Target, the nickel metallochaperone HypA from an unclassified Candidatus Omnitrophota organism: MHETHLIKNILKYLEEEEKVSSRKIRKVYIALSEFGGISREHFLEHYRQESRGSRWNNLDIEFKKRIFGPELEITRIDFNPLN

Starting nanobody: QVQLQESGGGLVQAGGSLRLSCAASGNTSSIYRTGWYRQAPGKERELVASIYSDGDTDYADSVKGRFTISRDNAKNTVYLQMNSLKPEDTAVYYCAAATVTDGRFVIFGGRNFDYWGQGTQVTVSS

The predicted pose of the binder on its target:
Amino acid sequence: MHETHLIKNILKYLEEEEKVSSRKIRKVYIALSEFGGISREHFLEHYRQESRGSRWNNLDIEFKKRIFGPELEITRIDFNPLN
Amino acid sequence: QVQLQESGGGLVQAGGSLRLSCAASGNTSSIYRTGWYRQAPGKERELVASIYSDGDTDYADSVKGRFTISRDNAKNTVYLQMNSLKPEDTAVYYCAAATVTDGRFVIFGGRNFDYWGQGTQVTVSS
Repeated sequence: MHETHLIKNILKYLEEEEKVSSRKIRKVYIALSEFGGISREHFLEHYRQESRGSRWNNLDIEFKKRIFGPELEITRIDFNPLN
Repeated sequence: QVQLQESGGGLVQAGGSLRLSCAASGNTSSIYRTGWYRQAPGKERELVASIYSDGDTDYADSVKGRFTISRDNAKNTVYLQMNSLKPEDTAVYYCAAATVTDGRFVIFGGRNFDYWGQGTQVTVSS
């Protein structure tokens, strides 16, 4: 899978989650498969390139490796407080 | 290619406990996450708890501290221990499993489960 297409799909998903919830996303949690084709470093390199100039560039992203599972999974999203 | 069989549902008084079991058969080595969903009449199906193959667990806020998900790998069985039951917990409970197939998968929350059990009724009387 090409990382550029992956990151664009992630950003699209996050935009839709904000629209549905009517809340701003503060933090995203991503699990990466240990033997998958995506490392934390490669993800961040492409993410910063694709998110340049947008508010998503500063998004807090926490990573966890799993021995077995999908190549990438968004496991949790934290939103800003309502106040 | 994965079959899930729930058991342990029933009628219980408020404050009581039940233990649900989800026995998996078939290509169980492909399972990376097993979860319990519930659906009450007139409500949407909701994830109650899940456990990953590495032991990580997640819980709905409404059940934290009362429900515990666990796994017995030797039996290919996942359990949901439900304590301090409330009438609001009344629902059909479904076991579900997510699997890794050939190719790479990117999962955005809510689309994780490939196989489902038939459901087991839990009724909590007041």

The site on the target combines a helical face (Leu6, Asn9, Ile10, Tyr13), a strand edge (Leu72 to Thr75) and a loop (Ile67 to Glu71), with Lys64 and Arg66 alongside. The nanobody's CDR3 initially lies along the strand and helix, CDR1 meets the loop, and CDR2 faces the charged residues.

All structures and binding effects here are computed, not measured. Numbering runs sequentially along each chain rather than by an antibody scheme. Each candidate mutates the parent, the best nanobody so far.

## Candidate 1

Q: Binder Tyr52 contacts target Arg66 and Glu73, binder Phe108 rests on target Asn9, Ile10, Tyr13 and Ile74, and neighboring Gly109 grazes the site. What do Y52V, F108M and G109L do?

A: Computed binding goes down, and no reliable complex emerges. Removing two aromatic contacts may be responsible.

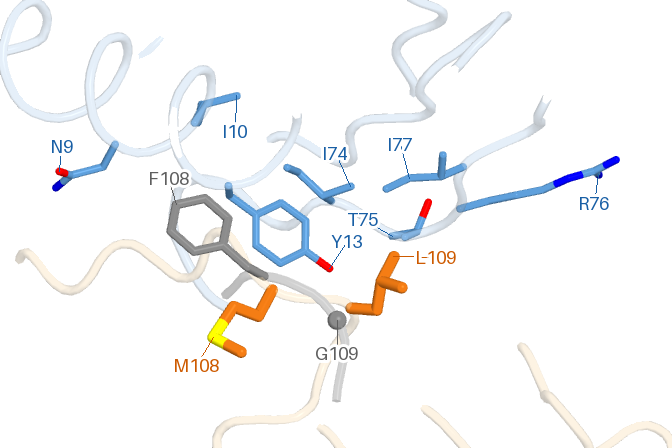
F108M and G109L near target Tyr13 and Ile74, with old side chains gray, new ones orange and target residues blue. Dashes in these pictures mark polar contacts in a single prediction; only those that persist from model to model count as bonds in the text.

## Candidate 2

Q: Besides Tyr52, the binder uses Asp54 to pair with target Arg66 and Ile107 to follow the target strand. How do Y52D, D54Y and I107L fare?

A: They send computed binding down, leaving the placement uncertain. Aspartate at binder position 52 could repel target Glu73, and the Asp54 salt bridge is forfeited.

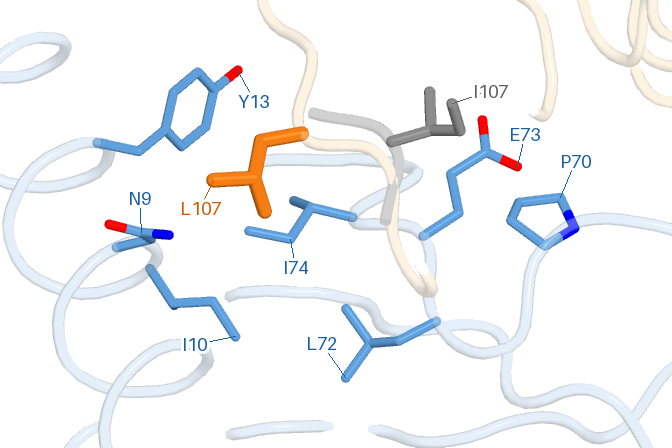
I107L near target Pro70, Leu72, Glu73 and Ile74.

## Candidate 3

Q: Binder Ser29 brushes target Phe68, and binder Phe105 makes a backbone hydrogen bond with target Glu71. What follows from S29T and F105I?

A: Computed binding holds roughly steady, and the parent stays. Binder Ile105 reaches target Leu6 while binder Arg104 loses its salt bridge to target Glu71, possibly an even trade.

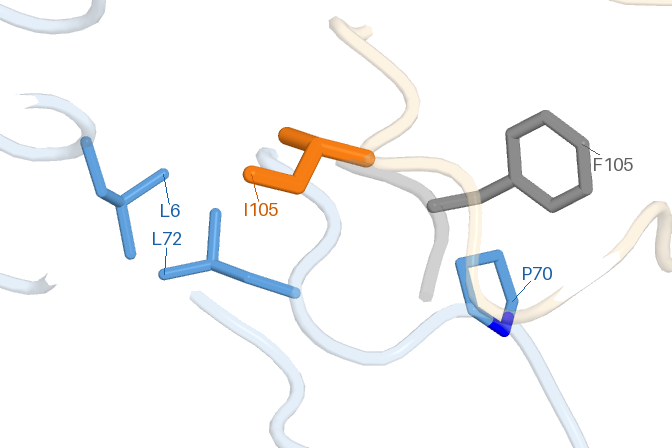
F105I near target Leu6, Pro70 and Leu72.

## Candidate 4

Q: S29W, Y52V and V100I alter the binder's peripheral serine, its tyrosine against target Arg66 and Glu73, and its valine against target Phe68 and Gly69. What happens?

A: Computed binding goes down sharply, with no dependable pose. Valine cannot make the tyrosine's hydrogen bond, and the larger residues may crowd the target loop.

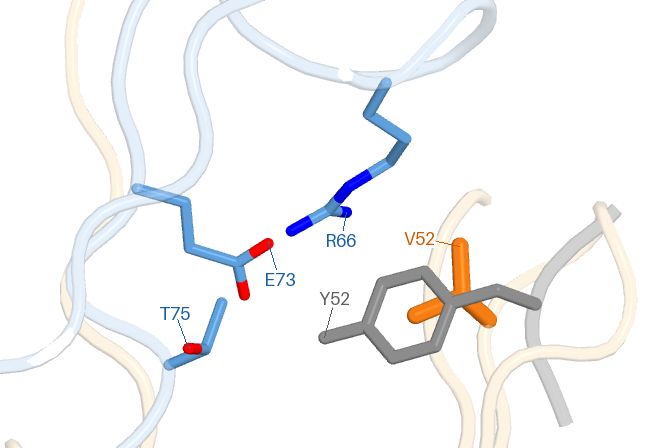
Y52V near target Arg66, Glu73 and Thr75.

## Candidate 5

Q: Binder Val100 and Phe105 contact the target loop, while binder Arg111 and Asn112 have no steady partner. What about V100L, F105G, R111F and N112Y?

A: Down goes computed binding, and the complex is unresolved. Glycine might loosen CDR3, but any of the mutations could contribute.

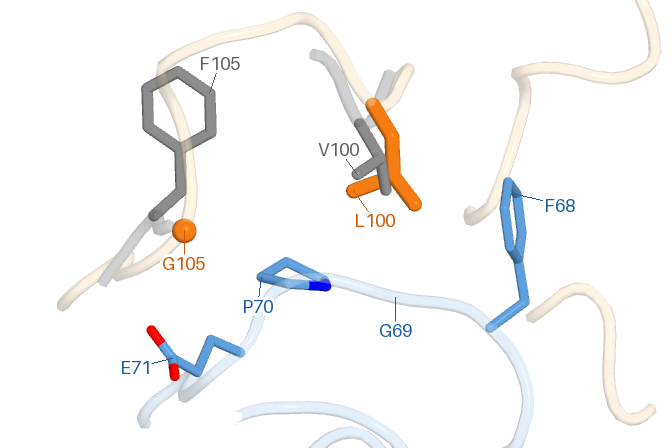
V100L and F105G beside target Phe68 to Glu71.

## Candidate 6

Q: Binder Asp56 forms salt bridges with target Lys64 and Arg66, binder Phe105 bonds to target Glu71, and binder Asn112 is free. Do D56F, F105Y and N112L help?

A: Computed binding goes far down, without a trustworthy pose. Losing the acid opposite two positive charges is a plausible cause.

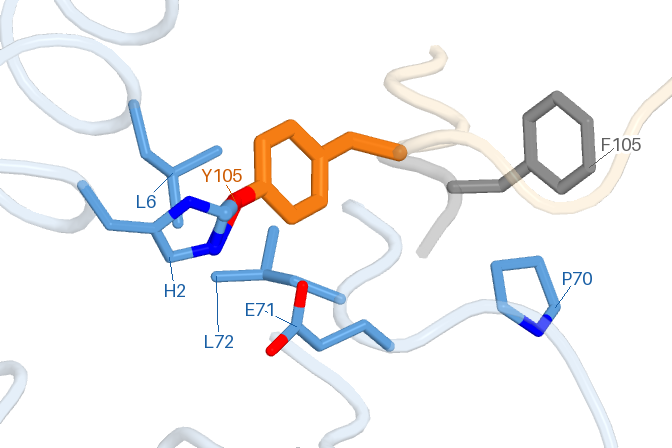
F105Y near target His2, Leu6, Glu71 and Leu72.

## Candidate 7

Q: Binder Arg33 and Arg104 pair with target Glu73 and Glu71, respectively, and binder Phe108 covers the helical face. What comes of R33Q, R104T and F108T?

A: Computed binding goes down steeply, and no clear docking is found. Two salt bridges and a large hydrophobic contact are probably too much to surrender together.

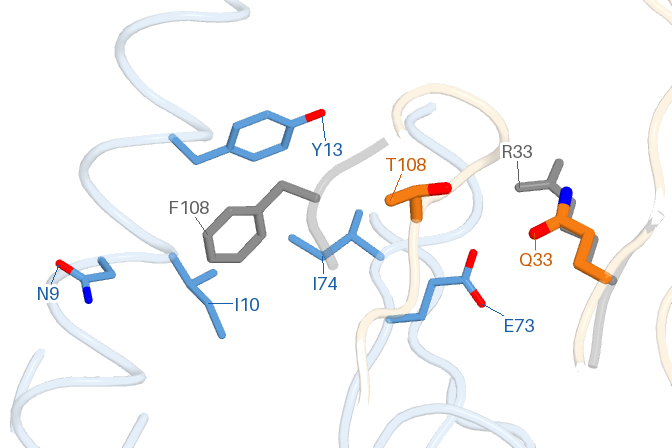
F108T and R33Q near target Tyr13, Glu73 and Ile74.

## Candidate 8

Q: Binder Phe105 bonds to target Glu71, while binder Ile107 touches target Pro70 and Glu73 and bonds to the Leu72 and Ile74 backbone. What do F105Y and I107F do?

A: Computed binding goes up, making this the parent. Binder Tyr105 nestles against target Leu6, Ile38, Glu71 and Leu72, and binder Phe107 against target Leu6, Asn9, Ile10, Tyr13 and Ile74.

Binder Val106 inherits much of Ile107's strand contact, and Arg104 loses its salt bridge. CDR3 appears to slip by one residue, likely letting both rings bury hydrophobic surface.

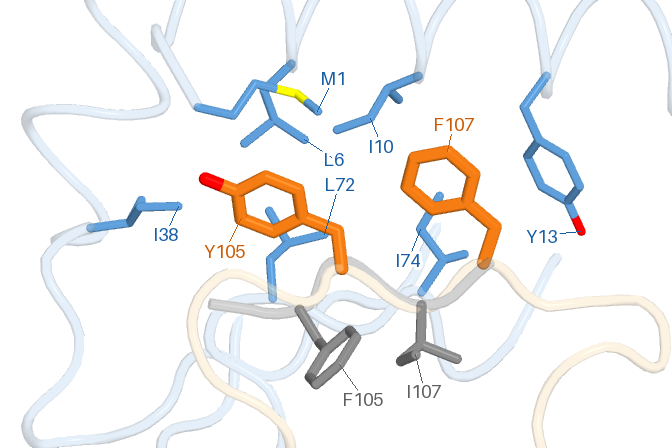
I107F and F105Y near target Leu6, Ile10, Tyr13 and Ile38.

## Candidate 9

Q: Binder Ser30 and Arg104 only skim the target, whereas Tyr52 and Tyr105 are well packed. How do S30M, Y52Q, R104H and Y105F fare?

A: Computed binding goes down. Binder Phe105 keeps the tyrosine's packing, but Gln52 hydrogen-bonds to target Lys64 and Arg66, and both CDR2 aspartates lose their bridges to Arg66. That disruption seems to outweigh a new pairing of binder Arg111 with target Glu17.

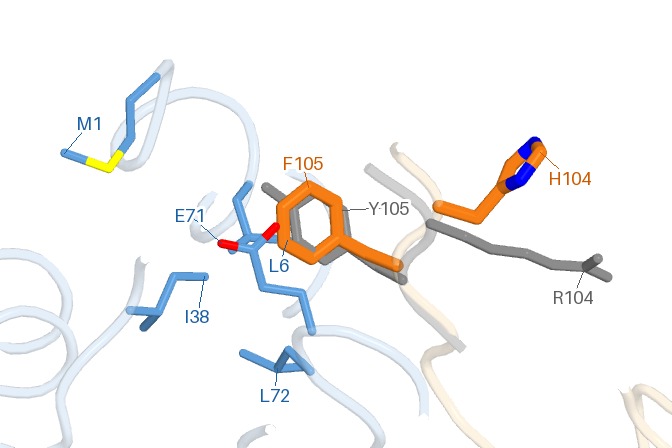
Y105F and R104H near target Leu6, Ile38, Glu71 and Leu72.

## Candidate 10

Q: Binder Ile31 and Arg104 lightly touch the target loop, and binder Asp54 pairs with target Arg66. What results from I31S, D54Y and R104G?

A: The mutations take computed binding down. Binder Tyr54 contacts target Arg66 and Phe68, Gly104 adds backbone bonds, and other hydrogen bonds appear. These may not repay the lost salt bridges, including binder Asp56's with target Lys64.

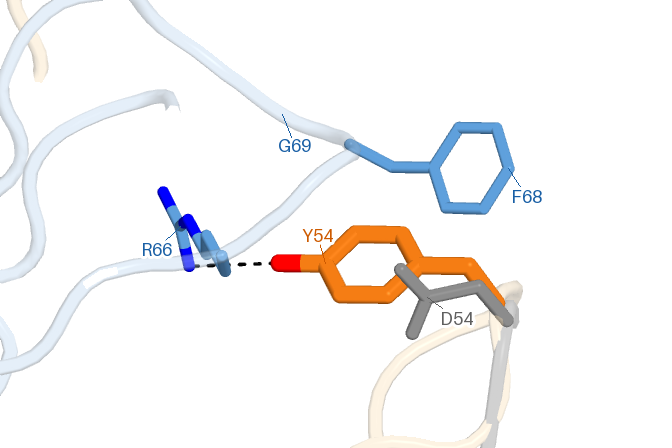
D54Y near target Arg66, Phe68 and Gly69.

## Candidate 11

Q: Binder Arg33 now just grazes target Glu73, as binder Gly109 does target Tyr13, while binder Asp56 retains both salt bridges. What about R33A, D56N and G109S?

A: Computed binding goes a long way down, and the pose is undetermined. Asparagine keeps aspartate's shape, so the missing charge is one suspect.

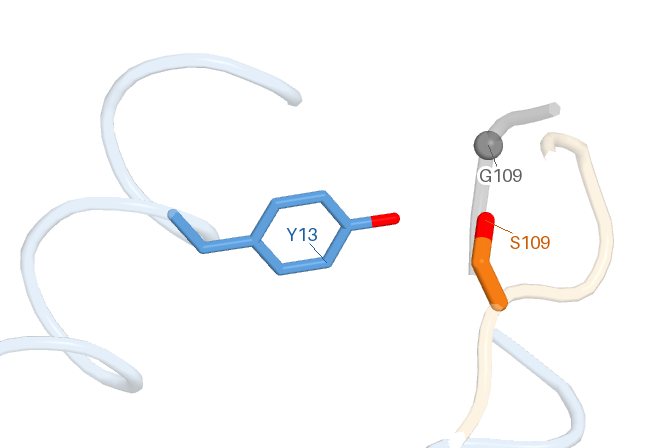
G109S near target Tyr13.

## Candidate 12

Q: Binder Thr28 has no steady contact, Val100 meets the target loop, and Tyr105 and Phe107 cover the hydrophobic patch around target Leu6. What follows from T28I, V100S, Y105E and F107I?

A: Computed binding goes down heavily, with no credible complex. Glutamate probably suits neither that patch nor nearby target Glu71.

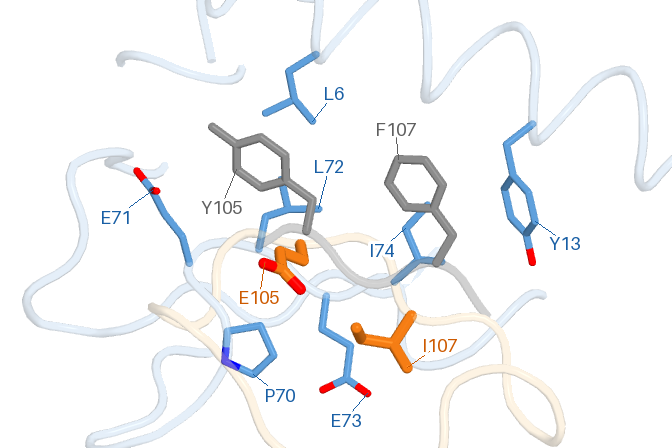
F107I and Y105E near target Leu6, Tyr13, Glu71 and Leu72.

## Candidate 13

Q: Binder Tyr105 lies against target Leu6 and Ile38, and binder Phe108 now contacts target Tyr13, Ile74 and Thr75. What do Y105P and F108I do?

A: Computed binding goes down. Binder Pro105 has no lasting contact, Ile108 hardly any, and Val106 loses its hold on the target strand. Proline may distort this stretch of backbone.

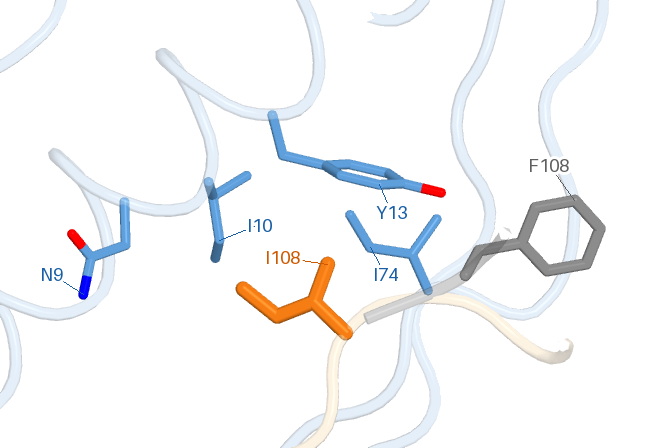
F108I near target Asn9, Ile10, Tyr13 and Ile74.

## Candidate 14

Q: Binder Tyr52 sits against target Arg66 and Glu73, and binder Val100 against target Phe68 and Gly69. How do Y52L and V100Y fare?

A: Computed binding goes down markedly, leaving no convincing pose. Leucine cannot hydrogen-bond to target Glu73, and tyrosine may overfill the space beside the loop.

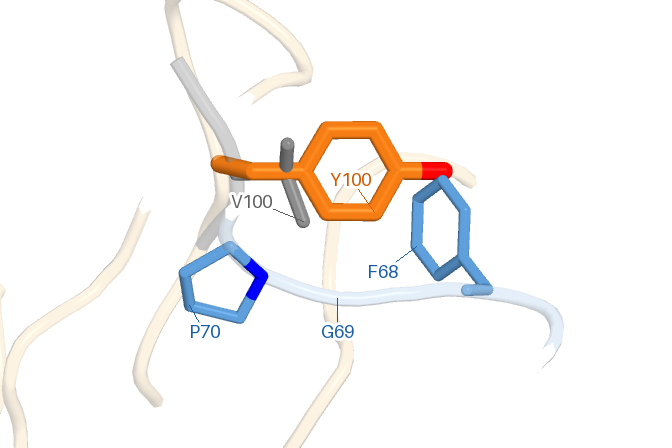
V100Y near target Phe68, Gly69 and Pro70.

## Candidate 15

Q: Binder Ser30 and Ser53 brush target Phe68, while binder Phe107 and Phe108 engage the target's helix and strand. What comes of S30E, S53Y, F107L and F108H?

A: Computed binding goes up, and this becomes the parent. Binder Tyr53 lies against target Ile67 and Phe68, Leu107 keeps most of the helix contacts, and His108 rests on target Tyr13. Binder Arg111 pairs with target Glu17, while Glu30 stays peripheral. Broader coverage of the loop may help, though no mutation is isolated.

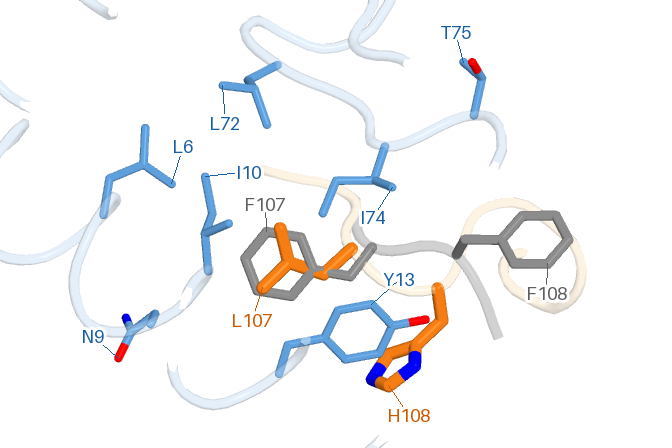
F107L and F108H near target Asn9, Ile10, Tyr13 and Ile74.

## Candidate 16

Q: Binder Asp56 pairs with target Lys64 and Arg66, and binder Tyr105 occupies the patch by target Leu6. What happens with D56S and Y105W?

A: Computed binding goes far down, and the nanobody cannot be reliably placed. Serine lacks the charge, and tryptophan may be too bulky.

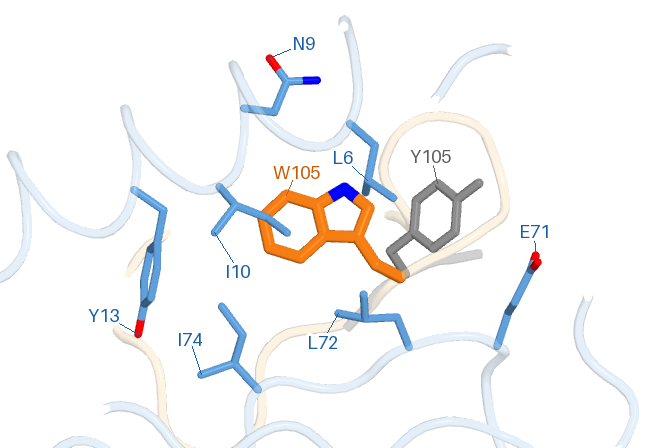
Y105W near target Leu6, Glu71 and Leu72.

## Candidate 17

Q: Binder Asp58, Asp102 and Gly110 make no steady target contact. What do D58N, D102P and G110A do?

A: Computed binding goes up, giving a new parent. Binder Ala110 grazes target Ile74 and Thr75, and binder Tyr105 gains a hydrogen bond to target His2, but binder Arg33 loses a salt bridge to target Glu73. These contacts explain little; proline and alanine might stiffen CDR3 in a suitable shape.

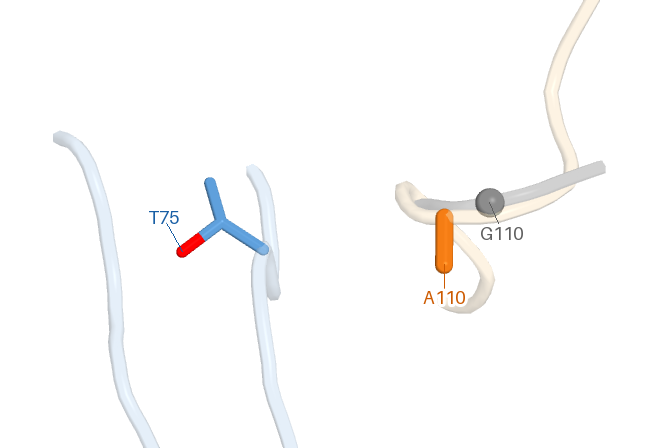
G110A near target Thr75.

## Candidate 18

Q: Binder Asp54 pairs with target Arg66, binder Arg104 skims the loop, and binder Tyr105 and Leu107 cover the helical face. How do D54Q, R104Y, Y105I and L107I fare?

A: Computed binding goes down sharply, with no settled pose. Binder Ile105 was tolerated earlier, but here it replaces a well-packed, hydrogen-bonded ring, and an acid is lost too, both likely costs.

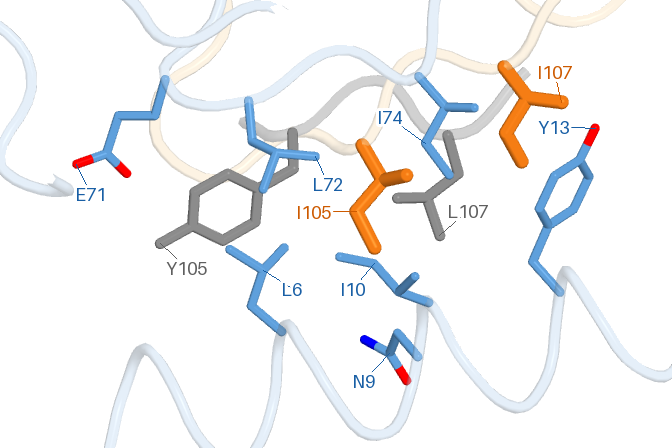
Y105I and L107I near target Leu6, Ile10, Tyr13 and Leu72.

## Candidate 19

Q: Binder Ser29 and Glu30 brush target Phe68, binder Tyr105 contacts target His2, Leu6 and Ile38, and binder Val106 follows the strand. What about S29K, E30D, Y105D and V106T?

A: Computed binding goes down greatly. Binder Asp105 and Thr106 keep only backbone bonds, and binder Leu107 and His108 stop packing against target Tyr13. New polar contacts from CDR1 and CDR2 apparently cannot replace the hydrophobic packing.

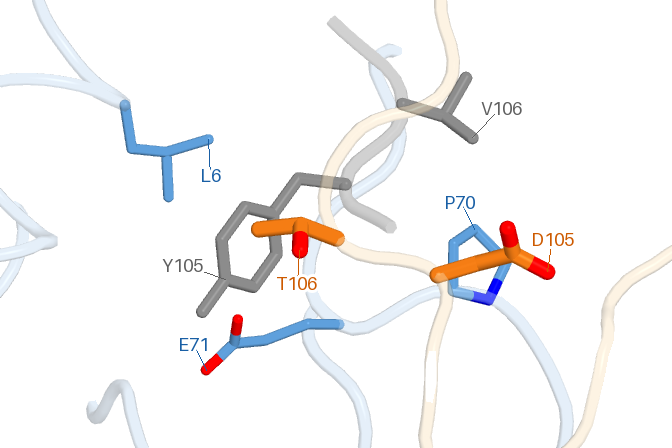
Y105D and V106T near target Leu6, Pro70 and Glu71.

## What this target wants

The best design is candidate 17, with computed binding far above the start and a confidently predicted interface: QVQLQESGGGLVQAGGSLRLSCAASGNTSEIYRTGWYRQAPGKERELVASIYYDGDTNYADSVKGRFTISRDNAKNTVYLQMNSLKPEDTAVYYCAAATVTPGRYVLHGARNFDYWGQGTQVTVSS

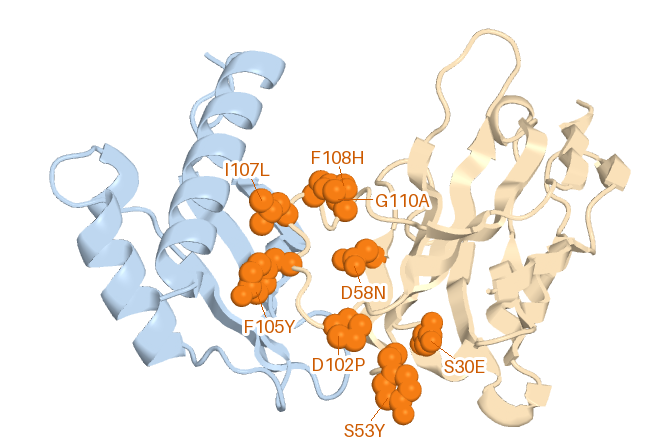
The final complex, with the target pale blue, the binder pale orange and side chains that differ from the start as orange spheres.

The predictions favor a CDR3 that pairs its backbone with target Leu72 and Ile74, through binder Val106 and Gly109, while covering the hydrophobic face beside them. Tyrosine suits binder position 105, near target His2, Leu6 and Ile38. Leucine or phenylalanine suits position 107, against target Ile10 and Tyr13. Binder His108 adds packing on Tyr13, and binder Arg111 complements target Glu17.

At the target's loop, the favored binder residues are Tyr32, Tyr53 and a compact Val100. Around target Arg66, they are the acids Asp54 and Asp56, plus Tyr52, which also hydrogen-bonds to target Glu73.

The predictions argue against removing those acids, replacing binder Tyr52 or Val100, or putting an acid, proline or tryptophan at binder position 105. Because every candidate combines mutations, these preferences are inferred from patterns rather than from single changes.